# Substitutions in a nanobody against a carp pyrin domain-containing protein

Target, a pyrin domain-containing protein from Cyprinus carpio (possibly one domain of it): MAYVSEQHLAALDDLDTDKLKRFKWRLKNHYCLSSAALEKADAPDTVDLMMKRFGPEEAVKISVEILRKMNQNHVAEQLEDKHKQTGNRLMLKLSL

Starting nanobody: EVQLVESGGGLVQAGGSLRLSCVASGIDLGDYPNAWYRQPPGNERDWVATISDDESKDADSVKGRFTVSRDNAKNTLYLQMNSLEPEDTATYYCWDSLERIWGQGTLVTVSS

The two are predicted to dock like this:
């Protein structure tokens, strides 16, 4: 998984242990991700679980949503901006 | 109203092939990433494959056997499924990332 998965992991690696636990709680309770595998998941495991369930595009969108709900707004914004840059380069060229 | 309608499911023998279709109305599929998901009986709905602007990706569980494509003129997403296995038995759903909606699903049953 190339560039997108690395950007996603970098965002979750910025979370300390407590914040990652709270992130995973929202995954379980608001996005219905399985609690057994998730309870012992570290950041790369969490990315892998989200990729399996949601796929590359939705996994990033869900992480941005959760990070914002946790007031991790600068991390959420960085992840969202990098994800958009990967997909929107040609649109910016056409609109300017 | 935005709608996604899946079709092409059915009963097929192991080793066989099927092609699923998803026709969209009310949105243009080509503007956003589109994806297929599947829900095996008694299990959770999991990602199968995604197509975006310039490439497609698939889940490890189907790698090399399923191909996602899209025909923007017909506003239709396709899933070509080859070398089917009994573990591929599931209801297959089309997903639109902008509206975050599902179709009704199309059942694929793979028998030995």
């Amino acid at each position: 998984m190339a560039y997108v998965s690395e950007q996603h992991l970098a965002a979750l690696d910025d979370l300390d242990t407590d914040k990652l636990k709270r992130f995973k709680w929202r995954l379980k309770n608001h996005y219905c991700l399985s609690s057994a595998a998730l309870e012992k998941a570290d950041a790369p495991d969490t990315v892998d679980l989200m990729m399996k369930r949601f796929g590359p595009e939705e996994a990033v969108k869900i992480s941005v949503e959760i990070l914002r709900k946790m007031n991790q707004n600068h991390v959420a914004e960085q992840l969202e901006d990098k994800h958009k840059q990967t997909g929107n380069r040609l649109m910016l060229k056409l609109s300017l | 109203e935005v709608q996604l309608v899946e079709s092409g499911g059915g009963l097929v023998q192991a080793g066989g092939s099927l092609r699923l279709s998803c026709v969209a109305s009310g949105i243009d599929l080509g503007d956003y990433p589109n994806a297929w998901y599947r829900q095996p009986p008694g299990n959770e709905r999991d990602w199968v494959a995604t197509i975006s602007d310039d490439e497609s990706k698939d889940a490890d569980s189907v790698k090399g056997r399923f191909t996602v494509s899209r025909d923007n003129a017909k506003n239709t997403l396709y899933l070509q499924m080859n070398s089917l296995e009994p573990e591929d038995t599931a209801t297959y759903y089309c997903w639109d990332s902008l509206e975050r909606i599902w179709g009704q699903g199309t059942l694929v049953t793979v028998s030995s």

The site is largely helical. Nanobody framework residues Y37, E44, D46 and W47 meet the target stretch from K52 to P56, while the CDR1 and CDR3 loops face a charged patch of target E57, E58, K61 and E65.

Target residues are marked "target"; all others belong to the nanobody, which is numbered sequentially. Every structure and effect here is a computed prediction, plausible but untested by experiment. Each candidate is made from and compared with the current lead, initially the starting nanobody.

## D53->P and S97->T

Q: D53 in CDR2 grazes target G87, and S97 in CDR3 makes a backbone hydrogen bond to target K61. Would D53->P with S97->T hurt binding?

A: No, likely no real effect, and the current lead stays. P53 has no steady contact. T97 keeps the hydrogen bond, presumably because it comes from the backbone.

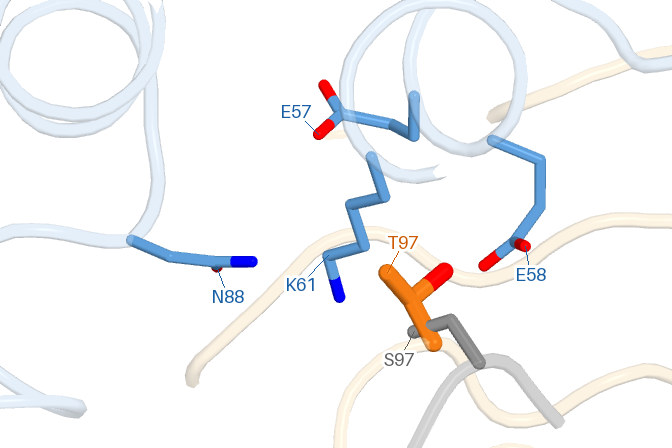
S97->T near target E57, E58 and K61, with the old side chain gray, the new one orange and target residues blue. The close-ups each come from a single predicted structure, whose polar contacts are dashed; a bond that most other predictions lack is treated as absent in the text.

## P33->T, D53->E and R100->E

Q: P33 in CDR1 rests on target E57, D53 grazes target G87, and R100 in CDR3 forms salt bridges with target E58 and E65. Do P33->T, D53->E and R100->E diminish binding?

A: Yes, predicted binding is greatly diminished. The candidate cannot be placed reliably on the target. Added acids may repel the acidic patch, but no substitution can be blamed alone.

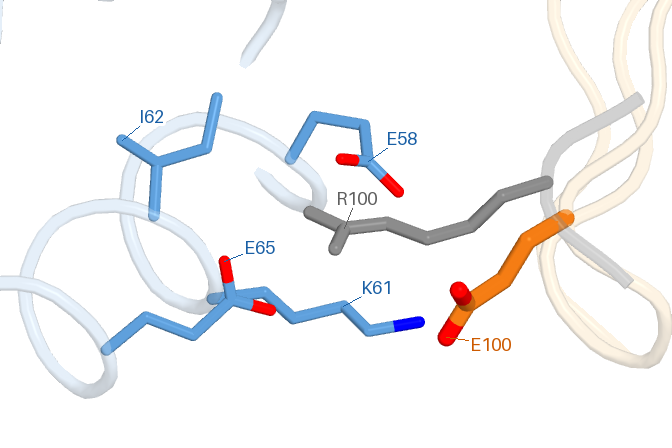
R100->E, laid onto the earlier pose, near target E58, K61 and E65.

## D31->N, S52->Y and D53->P

Q: D31 in CDR1 and S52 in CDR2 lack steady contacts, while D53 grazes target G87. Is it true that D31->N, S52->Y and D53->P would leave binding unaffected?

A: No, binding is predicted to rise, and this candidate becomes the current lead. Y52 lies against target E57 and hydrogen-bonds to it, N31 brushes target M91, and P53 has no steady contact. E44 loses its salt bridge to target R53. Tyrosine's longer reach plausibly helps, though its effect is not isolated.

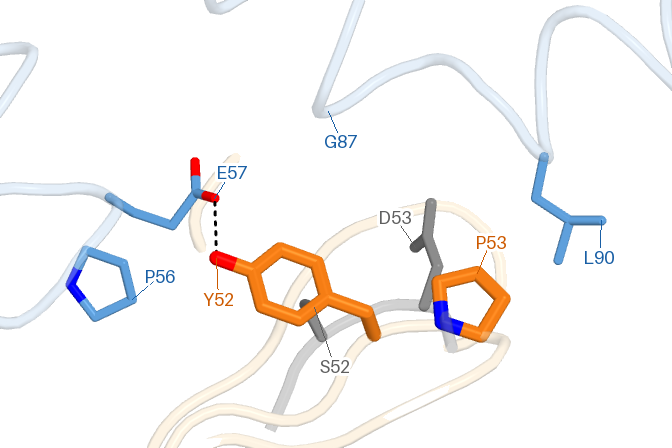
S52->Y and D53->P near target P56, E57, G87 and L90.

## K57->I and S97->N

Q: K57 in CDR2 touches target M1, and the S97 backbone bonds to target K61. How would K57->I with S97->N change the interaction?

A: The pair is expected to strengthen it, and both join the current lead. I57 keeps the contact with target M1, while N97 packs against target E57 and hydrogen-bonds to target K61. Y52, P53 and D54 gain contacts with target L90, M91 and K93, respectively. A nonpolar partner for methionine and an amide among charges could each contribute.

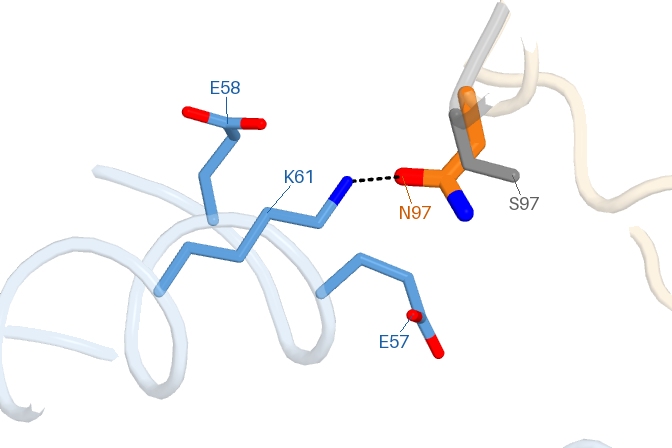
S97->N near target E57, E58 and K61.

## T50->V and Y52->R

Q: T50 in CDR2 sits against target P56, while Y52 hydrogen-bonds to target E57 and touches target L90. Is a candidate with T50->V and Y52->R expected to keep, gain or lose binding?

A: It is likely to lose a great deal. R52 forms a salt bridge with target E57, but V50 only skims target P56, and I57 leaves target M1. The charge pair apparently cannot replace the lost packing.

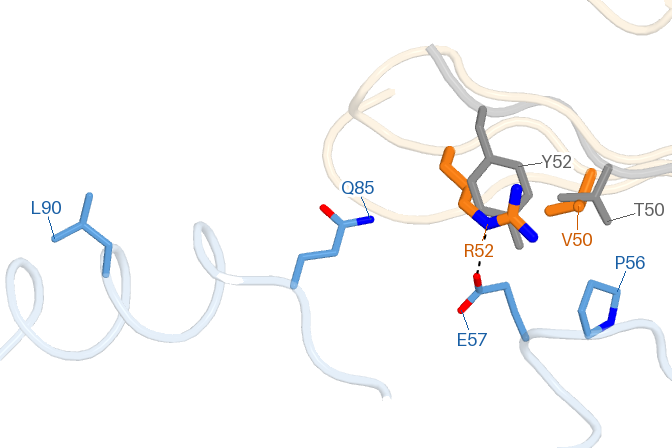
T50->V and Y52->R near target P56, E57 and L90.

## D54->L and R100->S

Q: D54 in CDR2 touches target K93, and R100 pairs with target E58 and E65. Would D54->L with R100->S hurt how this nanobody sticks?

A: Yes, it's predicted to hurt. L54 finds no steady partner, and S100 hydrogen-bonds to target K61 but cannot supply the salt bridges. Either loss could be responsible.

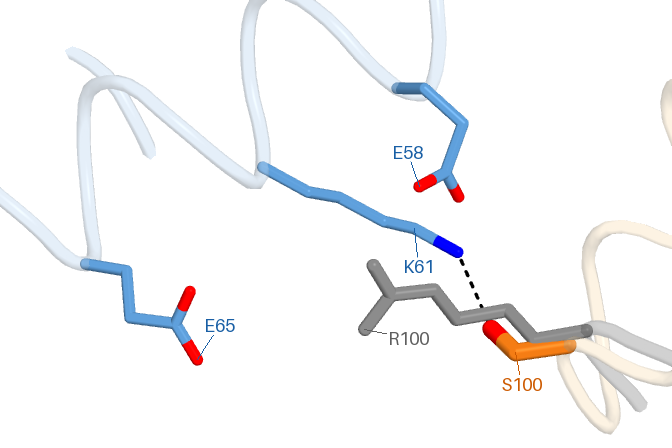
R100->S near target E58, K61 and E65.

## R100->Y

Q: R100 pairs with target E58 and E65 while lying against the like-charged target K61. Is binding diminished in the R100->Y candidate?

A: Yes, modelled binding is diminished. Y100 packs against target K61 but engages neither glutamate, a likely cause. P53, D54 and N97 also lose packing contacts.

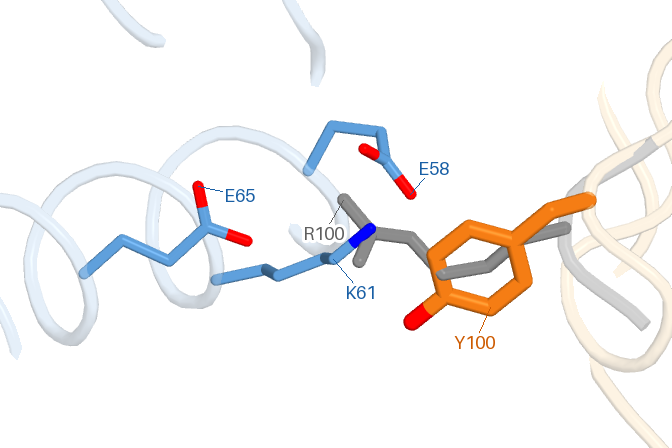
R100->Y near target E58, K61 and E65.

## P33->R

Q: P33 nestles against target E57 and M91. Is it true that P33->R would leave binding unaffected?

A: No, predicted binding drops sharply. R33 gains a salt bridge with target E57 and a hydrogen bond to target H83, but gives up target M91. Compact, rigid proline may fit here in a way that a long side chain cannot.

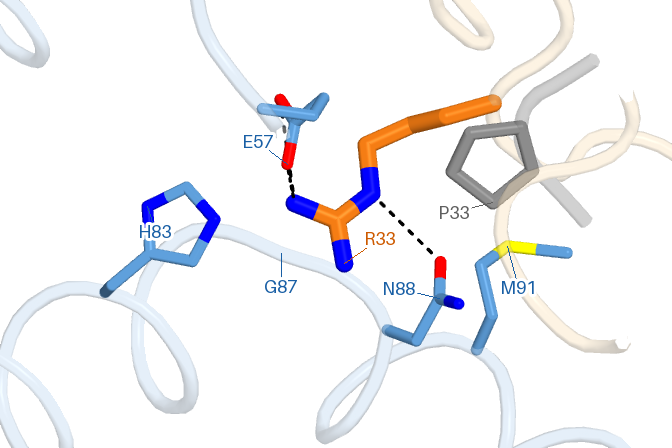
P33->R near target E57, H83, G87 and M91.

## I57->L

Q: I57 leans on target M1. How would I57->L change the interaction?

A: It likely wouldn't change it, so isoleucine stays. L57 packs against target P56 instead, and P53 loses target M91. One nonpolar contact seems to serve about as well as another.

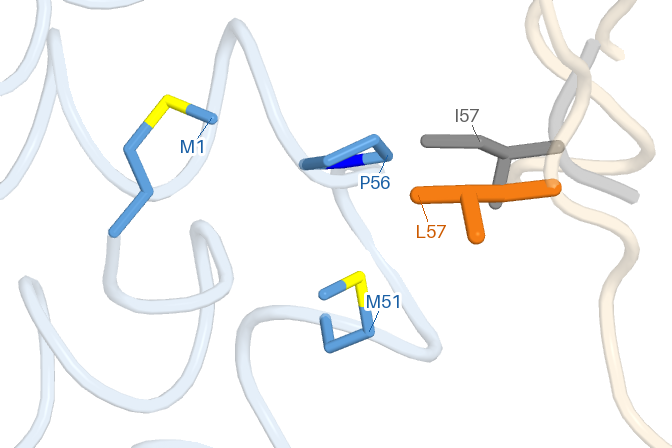
I57->L near target M1, M51 and P56.

## N31->K, I57->Y and R100->W

Q: N31 brushes target M91, I57 touches target M1, and R100 pairs with target E58 and E65. Should a candidate with N31->K, I57->Y and R100->W keep, gain or lose binding?

A: It is predicted to lose heavily. No trustworthy arrangement of the complex emerges, so contacts cannot explain the result.

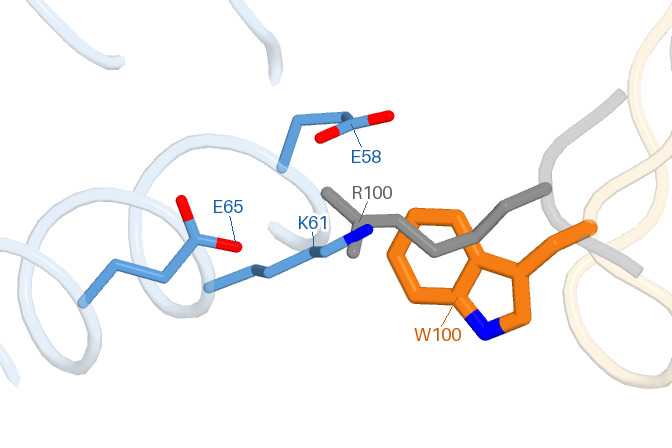
R100->W near target E58, K61 and E65.

## R100->L

Q: R100 lies along target K61 and reaches target E58 and E65. Would R100->L hurt binding?

A: Yes, it's predicted to hurt badly. L100 scarcely reaches target K61, and P53 and D54 lose packing, although W95 gains a hydrogen bond to target E58. Leucine probably suffers from offering the glutamates neither a charge nor a hydrogen bond.

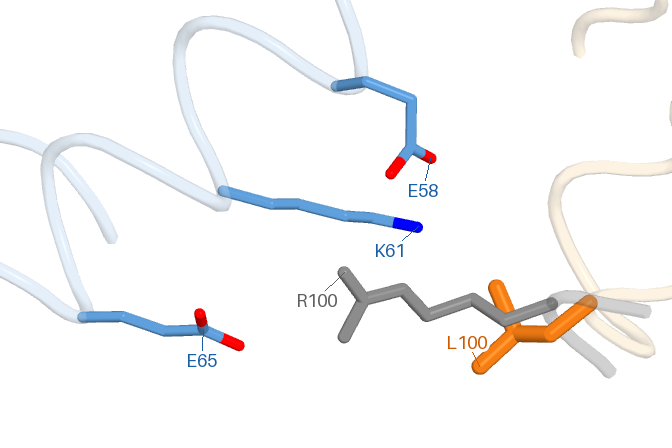
R100->L near target E58, K61 and E65.

## N31->L

Q: N31 makes only glancing contact with target M91. Is binding diminished in the N31->L candidate?

A: No, computed binding is undiminished, and the current lead stays. L31 is just as marginal a contact, while P53 loses its packing on target M91. Position 31 seems too peripheral to matter much.

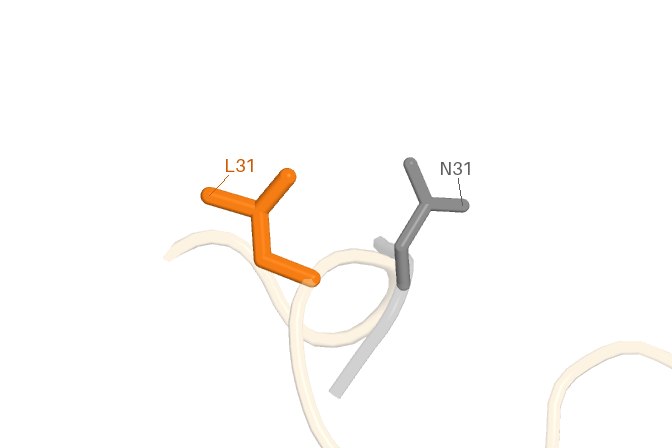
N31->L, with the old binder laid onto the new pose and no target residue close enough to draw.

## P53->T

Q: P53 rests against target M91 and L94. Is it true that P53->T would leave binding unaffected?

A: No, binding is expected to rise, and T53 enters the current lead. It packs against target M91 and hydrogen-bonds to that residue's backbone, while Y52 also gains contact with target M91. Threonine can donate a hydrogen bond where proline cannot, which probably explains the gain.

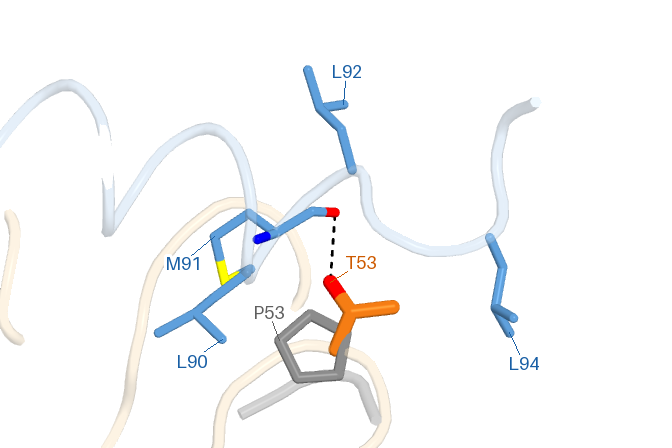
P53->T near target L90, M91, L92 and L94.

## P33->Y

Q: P33 still contacts target E57 and M91. How would P33->Y change the interaction?

A: It is predicted to weaken it greatly. Y33 touches target E57 and hydrogen-bonds to target E58, but target M91 loses its packing with positions 33 and 52 and its hydrogen bond with T53. The bulky ring seems to disturb its neighbours' fit.

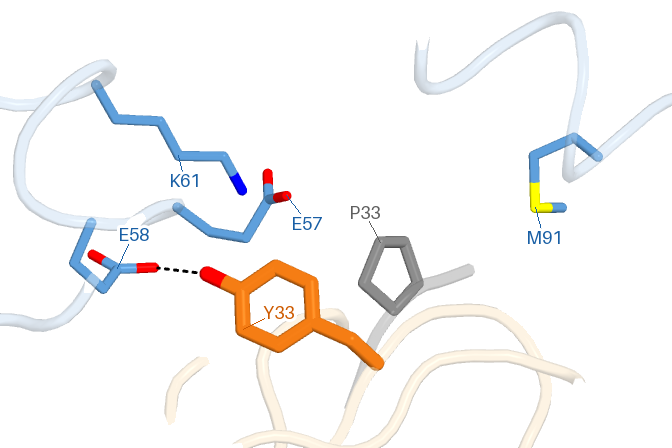
P33->Y near target E57, E58 and M91.

## R100->Y alongside T53

Q: R100 retains its salt bridges to target E58 and E65. With T53 present, is the R100->Y candidate expected to keep, gain or lose binding?

A: It is likely to keep it, and the current lead retains arginine. This time Y100 hydrogen-bonds to target E58 and packs against target E58 and K61. Engaging a glutamate, which the earlier Y100 does not do, may offset the missing salt bridges.

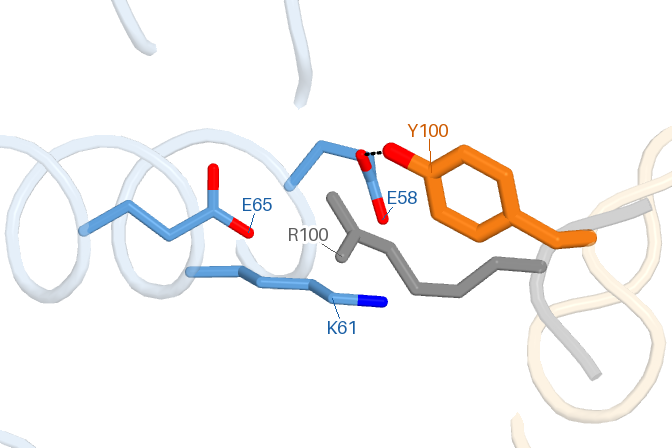
R100->Y near target E58, K61 and E65.

## G30->R, Y32->H and Y52->W

Q: G30 and Y32 in CDR1 skim target M91, while Y52 contacts target M1, E57, L90 and M91. Would G30->R, Y32->H and Y52->W hurt binding?

A: No, likely no real effect, and none is carried forward. R30 and H32 stay at the fringe. W52 hydrogen-bonds to target E57 and packs against target P56, L90 and M91, suggesting that another aromatic hydrogen-bond donor can do tyrosine's job.

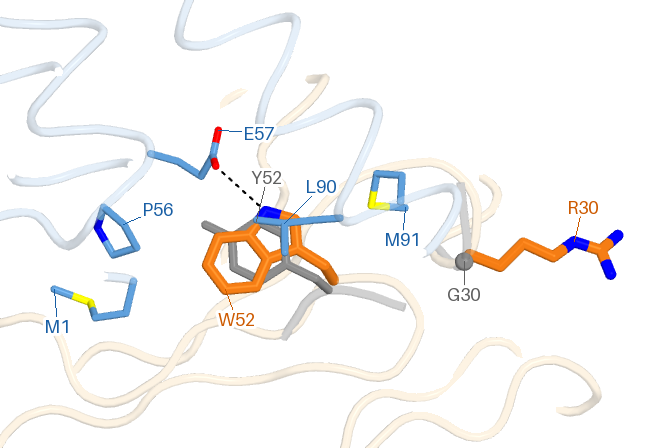
Y52->W and G30->R with target M1, P56, E57, L90 and M91.

## N31->T, I57->E and N97->R

Q: N31 brushes target M91, I57 touches target M1 and P56, and N97 contacts target E57 and K61. Do N31->T, I57->E and N97->R diminish binding?

A: Yes, predicted binding is much diminished, and the nanobody shifts. T31 packs against target M91 and R97 forms a salt bridge with target E57, but nanobody E57 only grazes target A2, M51 and P56. P33 and Y52 both lose target M91, and the hydrogen bonds from position 97 to target K61 disappear. These losses probably outweigh the gains.

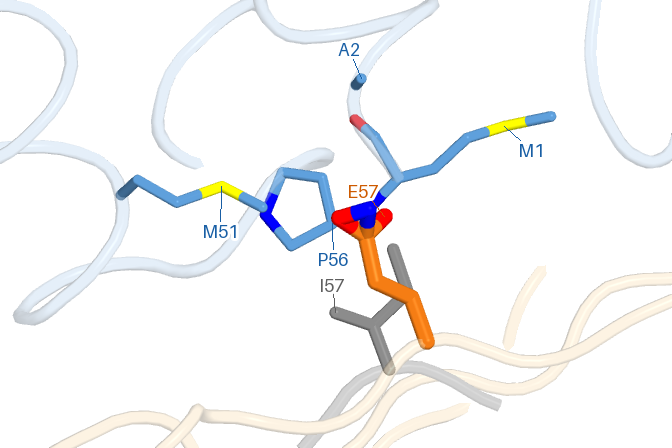
I57->E near target M1, A2, M51 and P56.

## I57->E

Q: I57 sits against the nonpolar target M1 and P56. Is it true that I57->E alone would leave binding unaffected?

A: No, modelled binding drops steeply. Nanobody E57 keeps only target M1, while T50 loses target P56 and Y52 loses target M91. A carboxylate is probably costly to bury against this greasy patch.

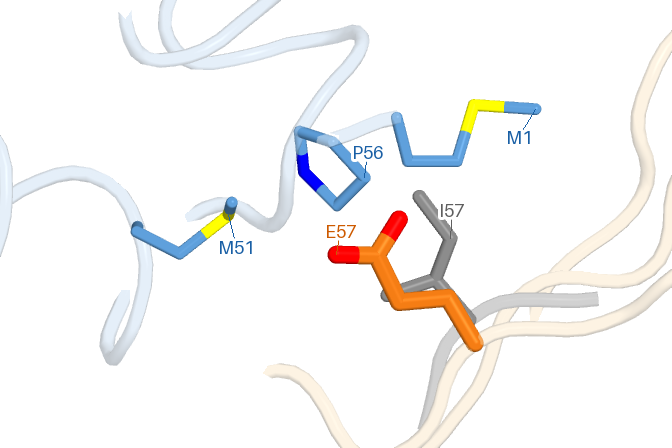
I57->E near target M1, M51 and P56.

## P33->R alongside T53

Q: P33 lies against target E57 and M91. With T53 present, how would P33->R change the interaction?

A: It is again expected to weaken it greatly. R33 forms a salt bridge with target E57, but positions 33 and 53 lose their packing on target M91, and T50 loses target P56. Fit appears to matter more than charge here.

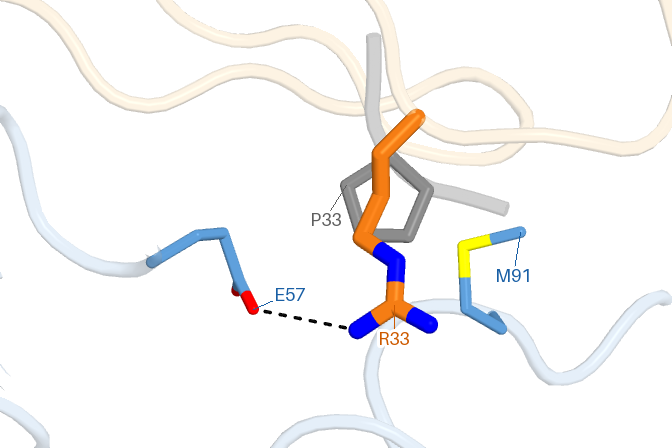
P33->R near target E57 and M91.

## The resulting design

The best design overall is the P53->T candidate: EVQLVESGGGLVQAGGSLRLSCVASGIDLGNYPNAWYRQPPGNERDWVATIYTDESIDADSVKGRFTVSRDNAKNTLYLQMNSLEPEDTATYYCWDNLERIWGQGTLVTVSS

It differs from the start by D31->N, S52->Y, D53->T, K57->I and S97->N. Its predicted binding is far better, and its interface is modelled with confidence.

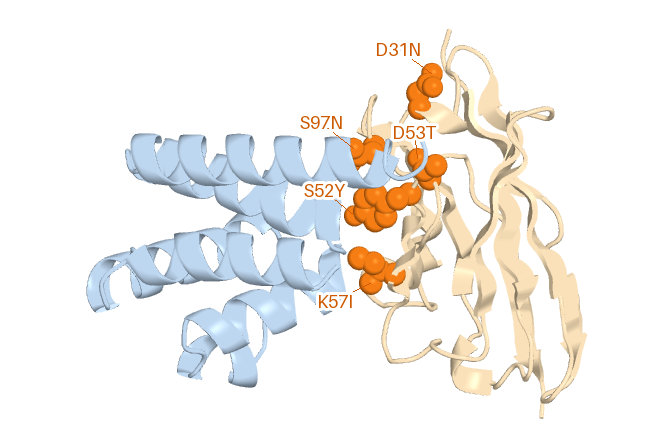
The final complex, with the target pale blue, the nanobody pale orange and side chains that differ from the start as orange spheres.

## What this target wants from a binder

The predictions favor a binder that joins the helical site to the nonpolar target L90 and M91. They prefer proline at position 33, an aromatic hydrogen-bond donor at 52 facing target E57, and threonine at 53 for the backbone of target M91. Position 57 suits isoleucine or leucine, near target M1 and P56.

At the charged patch, N97 hydrogen-bonds to target K61, though its benefit is never isolated. Arginine is the most dependable choice at 100 for target E58 and E65; tyrosine matches it only in the design with T53. In the framework, Y37 and W47 cover target F54 and D46 pairs with target R53, but alternatives there are untested.

The predictions argue against bulky residues at 33, an acid at 57, and side chains at 100 that leave the target glutamates unpartnered. They also disfavor trading close packing for a salt bridge to target E57.